Substitutions in a minibinder against a bacterial DUF6630 domain-containing protein

Our target is a bacterial DUF6630 domain-containing protein, with this sequence: MSEDYVIEWDKNFADDLNVVANVFLSHNPTLWPTIFSQLSTQPEIFEDVDEDEYGLQDVLDCSGGDLGNNELAQAFLQVLRGEGFIHLVDWKGEDEEGELANFAADRFYELTKNLTDSEELRNLLVEITQEDEISDVCEAGDRYLDEIFERIQTELNKRGFQIFDLNEGSDTYNVVVLPMSEYKKIEDFNTPWLEVQDFLS

We start from this 82-residue minibinder: GPAEEAKRLMLMRRHNRFRAKFEKIKRKLDAGQKRDRQKFKRLVRPFKNFLEKAAEHWGIFTPEDQREILETKALMEELLRR

Co-folded model of the target and the binder:
């Protein structure tokens, strides 16, 4: 069963989003333009896919038939998630101890291809973000995640990398890592539907 | 009316796809496949957005439809607590 879709997103937002896409997807520069074109002209092709690599069926399913700025932002986030660039963590904390430390080290390896340095970083980040190491310095309640982000960001910054949130206005962080030079190209991206947000600001 | 019934059927088919995905993920997580935790999290925001859309049209659903949607919401919430 297919539906009629109405494209309602702003051209300016779509153009701004393409700038962010060029930063994250420079190694595959046609990926987002192709998906954007398909969403713009033939969104129904995503309805009945057997292998929904990026979960675009879910974006269509939540839309009610109107594809606005929020749906476009969600589709973009799904592409980045499917490419492995985003780690999802709830505001209440990690599901498993060390998951953010391991994500940061994995991304550092993918960006540098330096196994020795990435494993040294992993061991350090896992150690300094253990619950036992953090519980003594955190306020009562669920403030551990802020401390985890601060410690990971500090170590990544020393190595020329940034960790940040692609904030979609939900209670879940879209955690990403980029080289500092690439982060600075998009650090001011701020719209009602998606923004780059530093964990320490 | 016919427009309301078409909307109900469309929304329930979308609901059924979400439900099937949550049930599949639940089975994989019960089997110890932890990688599916991130796949589960990718569904949470879209399903929450679906719930908002369903709430806007809540009155078009049958009582059974409403029960099924709320059961799927409860399933998602249970998976979030794991």
């Amino acid at each position: 069963m297919s539906e009629d879709y109405v494209i309602e997103w702003d051209k300016n937002f779509a153009d701004d989003l393409n700038v962010v896409a060029n930063v994250f997807l420079s190694h595959n520069p046609t990926l987002w333009p192709t998906i954007f074109s398909q969403l713009s002209t033939q969104p129904e092709i995503f309805e009945d896919v057997d292998e929904d690599e990026y979960g675009l069926q879910d974006v269509l399913d939540c839309s009610g038939g109107d594809l606005g700025n929020n749906e476009l932002a969600q589709a973009f986030l799904q592409v980045l998630r499917g490419e492995g660039f985003i780690h999802l963590v709830d505001w209440k904390g990690e599901d498993e101890e060390g998951e953010l430390a391991n994500f940061a080290a994995d991304r550092f390896y993918e960006l540098t291809k330096n196994l020795t340095d990435s494993e040294e970083l992993r061991n350090l980040l896992v150690e300094i973000t253990q619950e036992d190491e953090i519980s003594d310095v955190c306020e009562a309640g669920d403030r551990y995640l802020d401390e985890i982000f601060e410690r990971i960001q500090t170590e990544l910054n020393k190595r020329g990398f940034q960790i940040f949130d692609l904030n979609e206005g939900s209670d879940t962080y879209n955690v990403v890592v980029l080289p500092m030079s690439e982060y600075k190209k998009i650090e001011d991206f701020n719209t009602p539907w998606l923004e780059v947000q530093d964990f320490l600001s | 009316g016919p427009a309301e019934e078409a909307k109900r059927l469309m929304l329930m088919r979308r609901h059924n796809r979400f439900r099937a995905k949550f049930e599949k993920i639940k089975r994989k997580l019960d089997a110890g496949q932890k990688r599916d935790r991130q796949k589960f999290k990718r569904l949470v925001r879209p399903f929450k957005n679906f719930l908002e859309k369903a709430a806007e049209h809540w009155g078009i659903f049958t009582p059974e439809d409403q029960r099924e949607i709320l059961e799927t919401k409860a399933l998602m919430e249970e998976l979030l607590r794991r």

Every structure here is computed, and every statement about binding is inferred from those structures, with nothing measured.

1. We begin with Met10Val, in the binder's first helix. The starting design has no reliable placement on the target, so we cannot say what Met10 touches. Predicted target engagement falls relative to the start. The mutant cannot be placed reliably either, so no contacts explain the drop, and the start remains our running best.

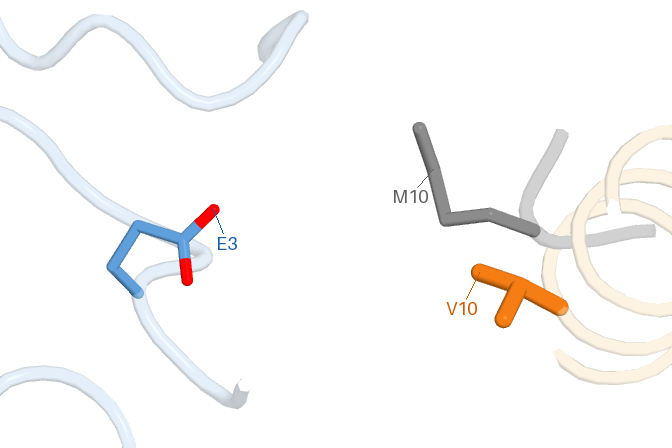
Met10Val is shown near target Glu3, with the old side chain in gray, the new one in orange and the target residue in blue. Throughout, dashed lines are the polar contacts of just the one model drawn; the text counts only contacts that most of the models share.

2. Arg13Lys, also in the first helix, keeps the positive charge at a position whose partners are unknown. In this variant, the predicted interaction with the target is weakened. Lysine offers fewer hydrogen bond donors than arginine, but with the docking still uncertain, we cannot tell whether that matters.

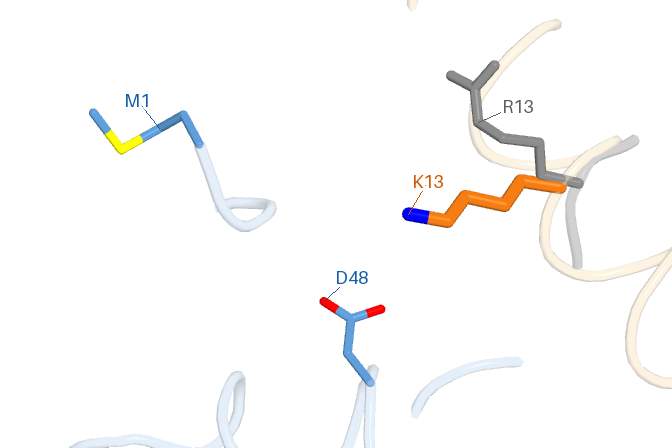
Binder substitution Arg13Lys is shown with target Met1 and Asp48.

3. Leu43Tyr takes us to the second helix, where an aromatic ring replaces a leucine with no assignable contacts. Honestly, this mutant looks like a step backward in the prediction. It has no settled binding mode, so the cause stays open.

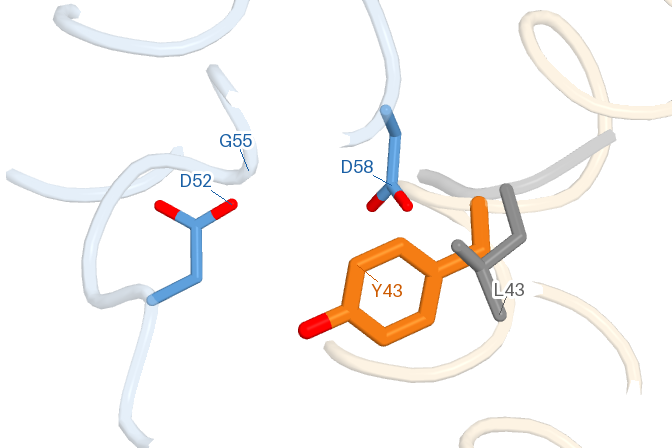
Binder substitution Leu43Tyr is shown with target Asp52, Gly55 and Asp58.

4. Lys21His puts a shorter, mostly neutral side chain in the first helix, where the lysine's partners are unresolved. The model says this is likely a setback. Losing a positive charge could matter against an acidic target, though we have no trustworthy contacts to support that idea.

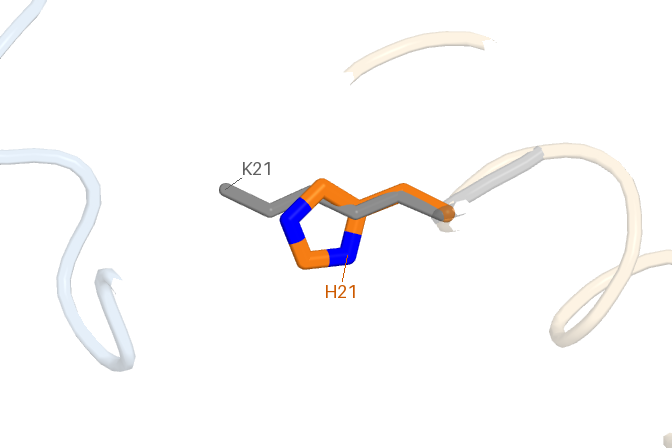
Lys21His is shown with the old binder laid onto the new pose and no target residue close enough to draw.

5. Arg14Leu trades charge for a hydrophobic side chain in the first helix, again without a dependable view of what the arginine touches. Modelling it suggests poorer binding to the target. The complex remains too uncertain to offer a reason.

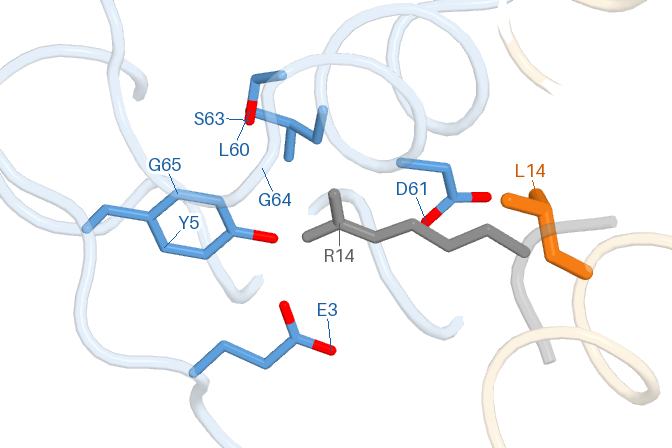
Binder substitution Arg14Leu is shown with target residues including Glu3, Tyr5 and Asp61.

6. Lys41Ile makes a similar trade in the second helix, at a lysine whose contacts we cannot assign. In this binder, it is predicted to reduce binding. The isoleucine's surroundings are just as unclear, and we keep the lysine.

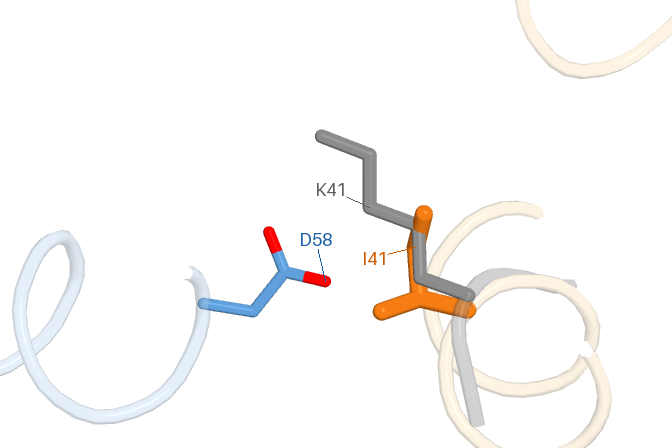
Lys41Ile is shown with target Asp58, the old binder laid onto the new pose.

7. Leu43Met returns to the second helix's Leu43, still without known partners, and makes it more flexible. The computed effect is less target engagement than the running best. Neither tyrosine nor methionine matches leucine here, for reasons the structures cannot supply, and we stay with the starting sequence.

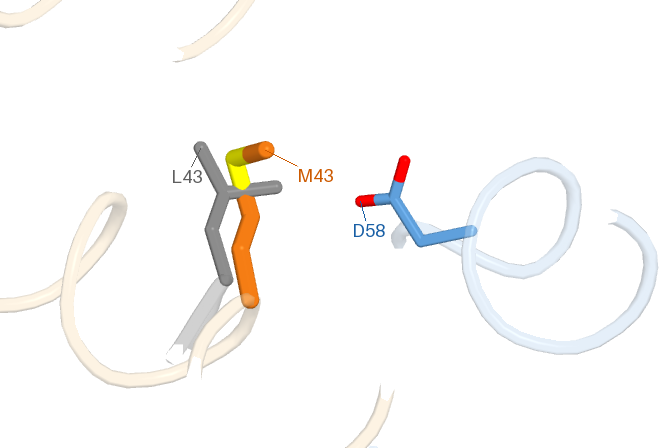
Binder substitution Leu43Met is shown with target Asp58.

8. Arg45Ile replaces a long, charged side chain in the second helix, its contacts undefined, with a compact hydrophobic one. In this variant, the predicted interaction is greatly strengthened. The binder now takes a definite position, with Ile45 resting against Leu88 on a target strand. Plausibly, that nonpolar spot suits a branched hydrocarbon much better than a charged group that needs water or a partner. This mutant becomes the running best.

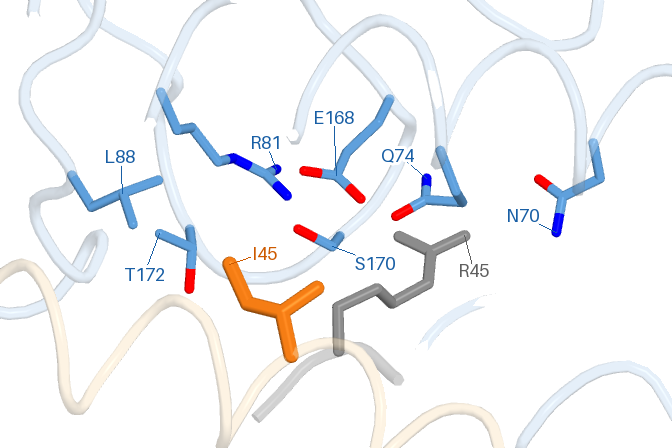
Binder substitution Arg45Ile is shown with target residues including Gln74, Leu88, Glu168 and Thr172.

9. Asn49Met lies one turn along the second helix, where the asparagine touches target Cys62. This mutant looks like a large improvement in predicted binding. Met49 keeps that contact and also reaches target Asn70 and Gln74, so the longer, less polar side chain probably fills space that asparagine leaves open. Elsewhere, binder Pro46 meets target Cys62, while binder Arg14 gains a salt bridge to target Asp61 and leaves target Gly64. We carry Arg45Ile/Asn49Met forward.

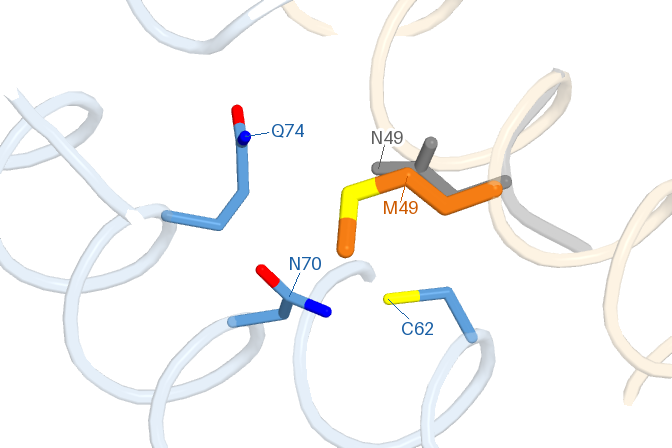
Binder substitution Asn49Met is shown with target Cys62, Asn70 and Gln74.

10. Arg42Ala trims a second-helix arginine that hydrogen bonds to the backbone of target Glu53, leans on target Arg81, and bonds through its own backbone to target Gln78. By prediction, it is likely a wash. Ala42 retains only the Gln78 bond. Binder Lys41 gains a salt bridge to target Asp90, and binder Arg14 exchanges its bridge to target Asp61 for contacts with target Ser63 and Gly64. The arginine side chain at 42 seems dispensable, or these shifts compensate for it. The running best is unchanged.

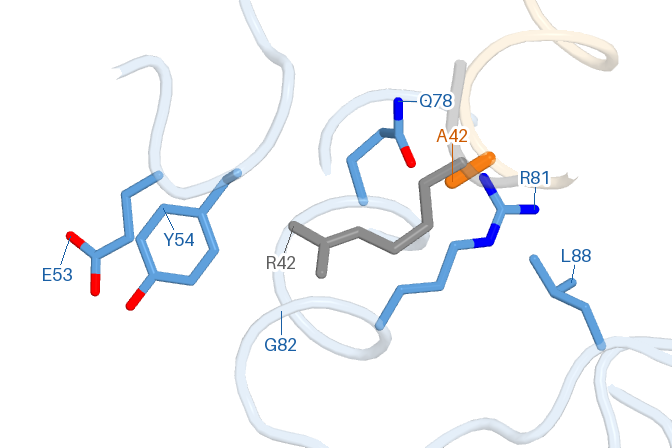
Binder substitution Arg42Ala is shown with target residues including Glu53, Gln78 and Arg81.

11. Gln38Phe changes a second-helix glutamine that lies against target His87 and Leu88, hydrogen bonding to the histidine and to the leucine's backbone. The calculation suggests poorer binding. Phe38 contacts target Arg81 and Leu88, and binder Ile45 picks up target Thr172, but both hydrogen bonds are gone. The likely lesson is that a ring cannot replace a polar partner for this strand, so we keep glutamine.

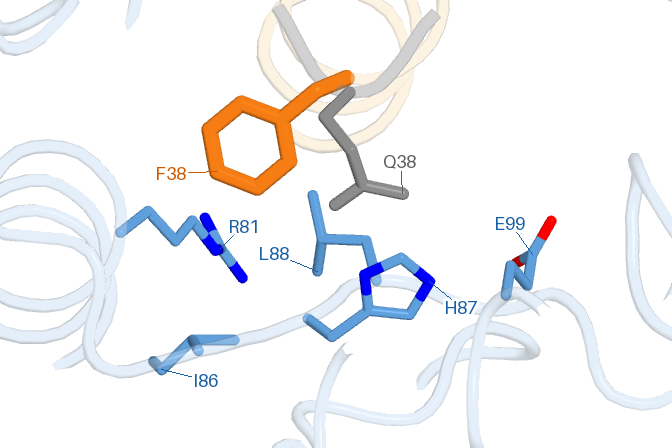
Binder substitution Gln38Phe is shown with target residues including Arg81, His87 and Leu88.

12. Met49Thr shortens the side chain that spans target Cys62, Asn70 and Gln74. In this binder, the substitution is expected to reduce binding. Thr49 reaches only Cys62, and salt bridges disappear between binder Arg14 and target Asp61 and between binder Lys48 and target Asp171. Threonine and asparagine are both short and polar, which supports the idea that this site needs methionine's reach. Met49 stays.

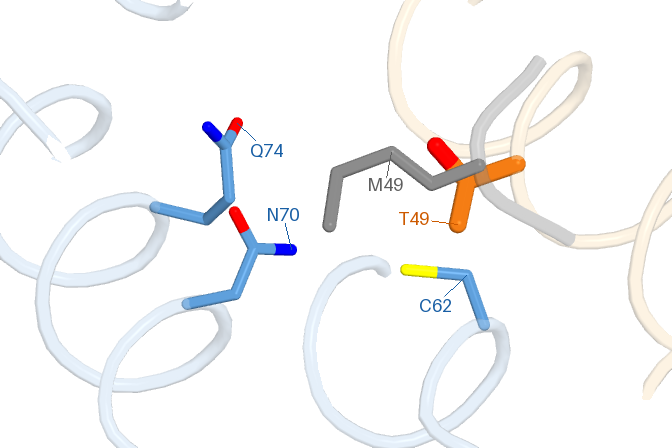
Binder substitution Met49Thr is shown with target Cys62, Asn70 and Gln74.

13. Ile45Met puts a longer, unbranched side chain where isoleucine sits against target Leu88. Modelled target engagement is reduced relative to the running best. Met45 leaves Leu88 for target Gln74 and Glu168. The binder gains contacts with target Ser63 and Glu71, but its Arg14 loses the bridge to target Asp61 and its Pro46 leaves target Cys62. Being hydrophobic is apparently insufficient here, and isoleucine's shape may be what holds the Leu88 contact.

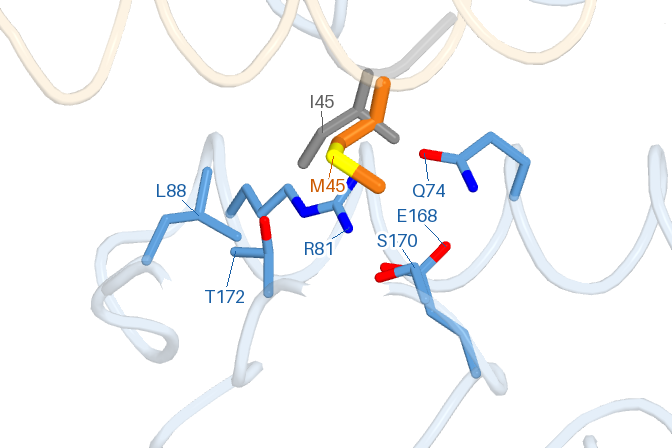
Binder substitution Ile45Met is shown with target residues including Gln74, Leu88 and Glu168.

14. Arg42Asn revisits the arginine that contacts target Glu53, Gln78 and Arg81. In this variant, the computed interaction is weakened. Asn42 keeps just the backbone bond to Gln78, and binder Lys53 now touches target Ser63. Alanine gives up the same side-chain contacts without a penalty, so those losses do not explain the result. Perhaps asparagine's lower preference for helices is responsible. We keep Arg42.

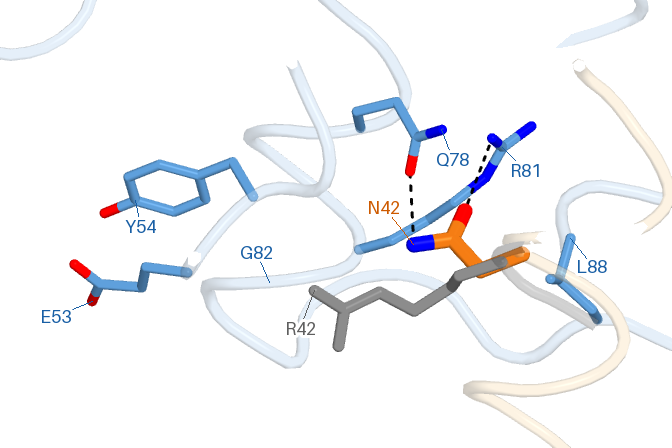
Binder substitution Arg42Asn is shown with target residues including Glu53, Gln78 and Arg81.

15. Ile45Lys places a positive charge at the position touching target Leu88. Honestly, the prediction makes this look like a step backward. Lys45 lies against target Gln74 and Glu168 and hydrogen bonds to the latter's backbone, while binder Lys34 gains a salt bridge to target Glu96. However, binder Arg14 loses its bridge to target Asp61, binder Arg42 its bond to target Gln78, and binder Pro46 its contact with target Cys62. Like methionine, lysine abandons Leu88, which probably contributes to both outcomes. Ile45 stays.

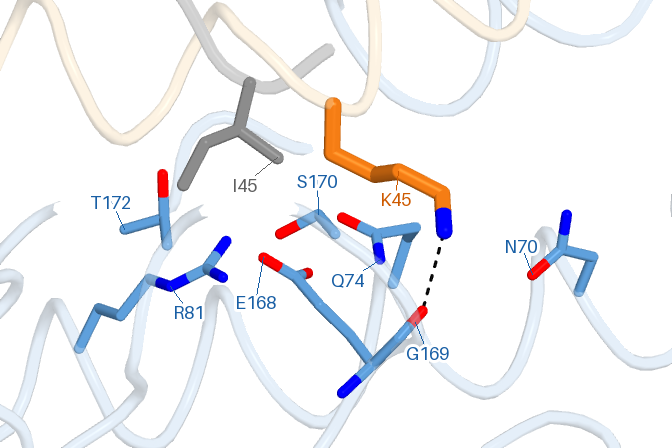
Binder substitution Ile45Lys is shown with target residues including Gln74, Glu168 and Thr172.

16. Arg14Leu now comes on the Arg45Ile/Asn49Met background. Here the arginine forms salt bridges with target Glu3 and Asp61, lies against target Tyr5 and Asp61, and hydrogen bonds to Tyr5 and the backbone of target Leu60. The substitution is likely a setback for predicted binding, as on the starting design. Leu14 touches only Asp61, while binder Arg17 gains a bridge to target Asp48. One possible reason is that a bulky nonpolar group sits poorly against a carboxylate. The running best stands.

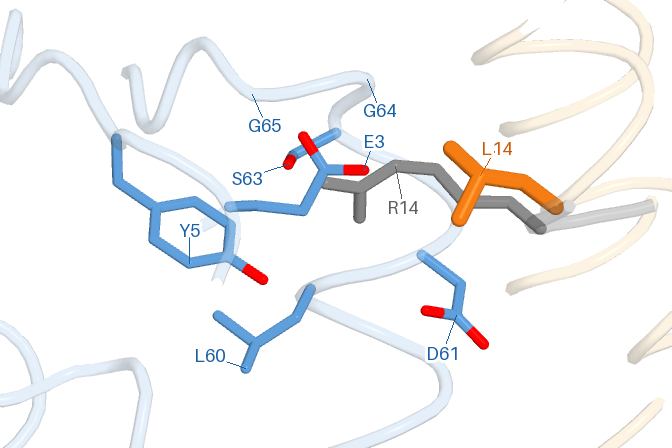
Binder substitution Arg14Leu is shown with target residues including Glu3, Tyr5, Leu60 and Asp61.

17. Arg14Gly removes that same side chain, with its links to target Glu3, Tyr5, Leu60 and Asp61. Modelling it suggests better binding to the target. Gly14 only grazes Asp61, and binder Pro46 leaves target Cys62, but binder Lys7 now meets target Gly64, and binder Met10 settles against target Tyr5 and Gly65. Removing bulk may let the first helix fit closer, whereas leucine sacrifices the polar contacts without freeing the space. This mutant becomes the running best.

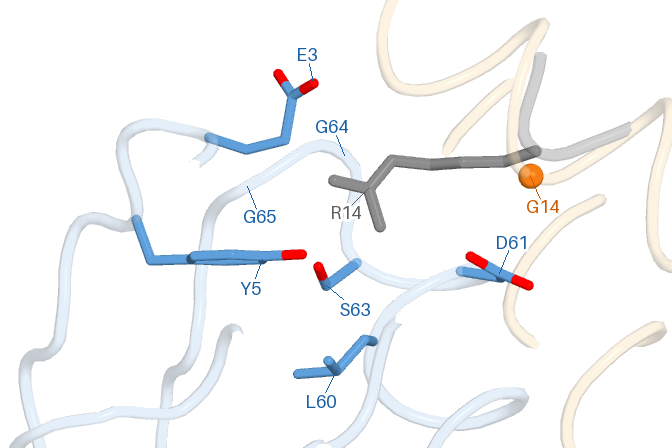
Binder substitution Arg14Gly is shown with target residues including Tyr5, Asp61, Gly64 and Gly65.

The best design overall is Arg14Gly/Arg45Ile/Asn49Met, which has a confidently modelled interface and far better predicted binding than the start: GPAEEAKRLMLMRGHNRFRAKFEKIKRKLDAGQKRDRQKFKRLVIPFKMFLEKAAEHWGIFTPEDQREILETKALMEELLRR

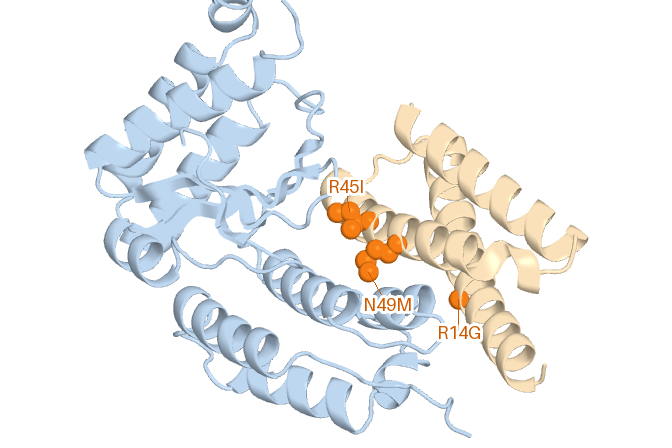
The whole final complex is shown with the target in pale blue, the binder in pale orange and the side chains that differ from the start as orange spheres.

So what does this target want? The predictions favor two hydrophobic anchors on the binder's second helix, which give the largest gains: a compact, branched isoleucine at 45 against target Leu88 and Thr172, and a long methionine at 49 spanning target Cys62, Asn70 and Gln74. They also favor a glutamine at 38 to hydrogen bond with the target's His87 and Leu88, and glycine at 14, apparently to let the first helix approach the target's Gly64 and Gly65 loop.

Around those positions, the final model pairs positive side chains with the target's acids. Binder Lys7, Arg13, Arg17 and Lys21 face target Asp66, Glu3, Glu47, Asp48, Asp61 and Asp58, while binder Arg37, Lys41, Lys48 and Lys53 meet target Asp95, Asp171 and Glu71. Binder Phe18 and Phe50 add packing at target Cys62. These roles rest mainly on the modelled structure, since none of those positions is varied in a reliably docked design.

The predictions argue against long, flexible or charged side chains at binder position 45, short polar ones at 49, phenylalanine at 38, leucine at 14 and asparagine at 42, where alanine is tolerated. Above all, they favor side chains that fit the available space, even where that means giving up a salt bridge.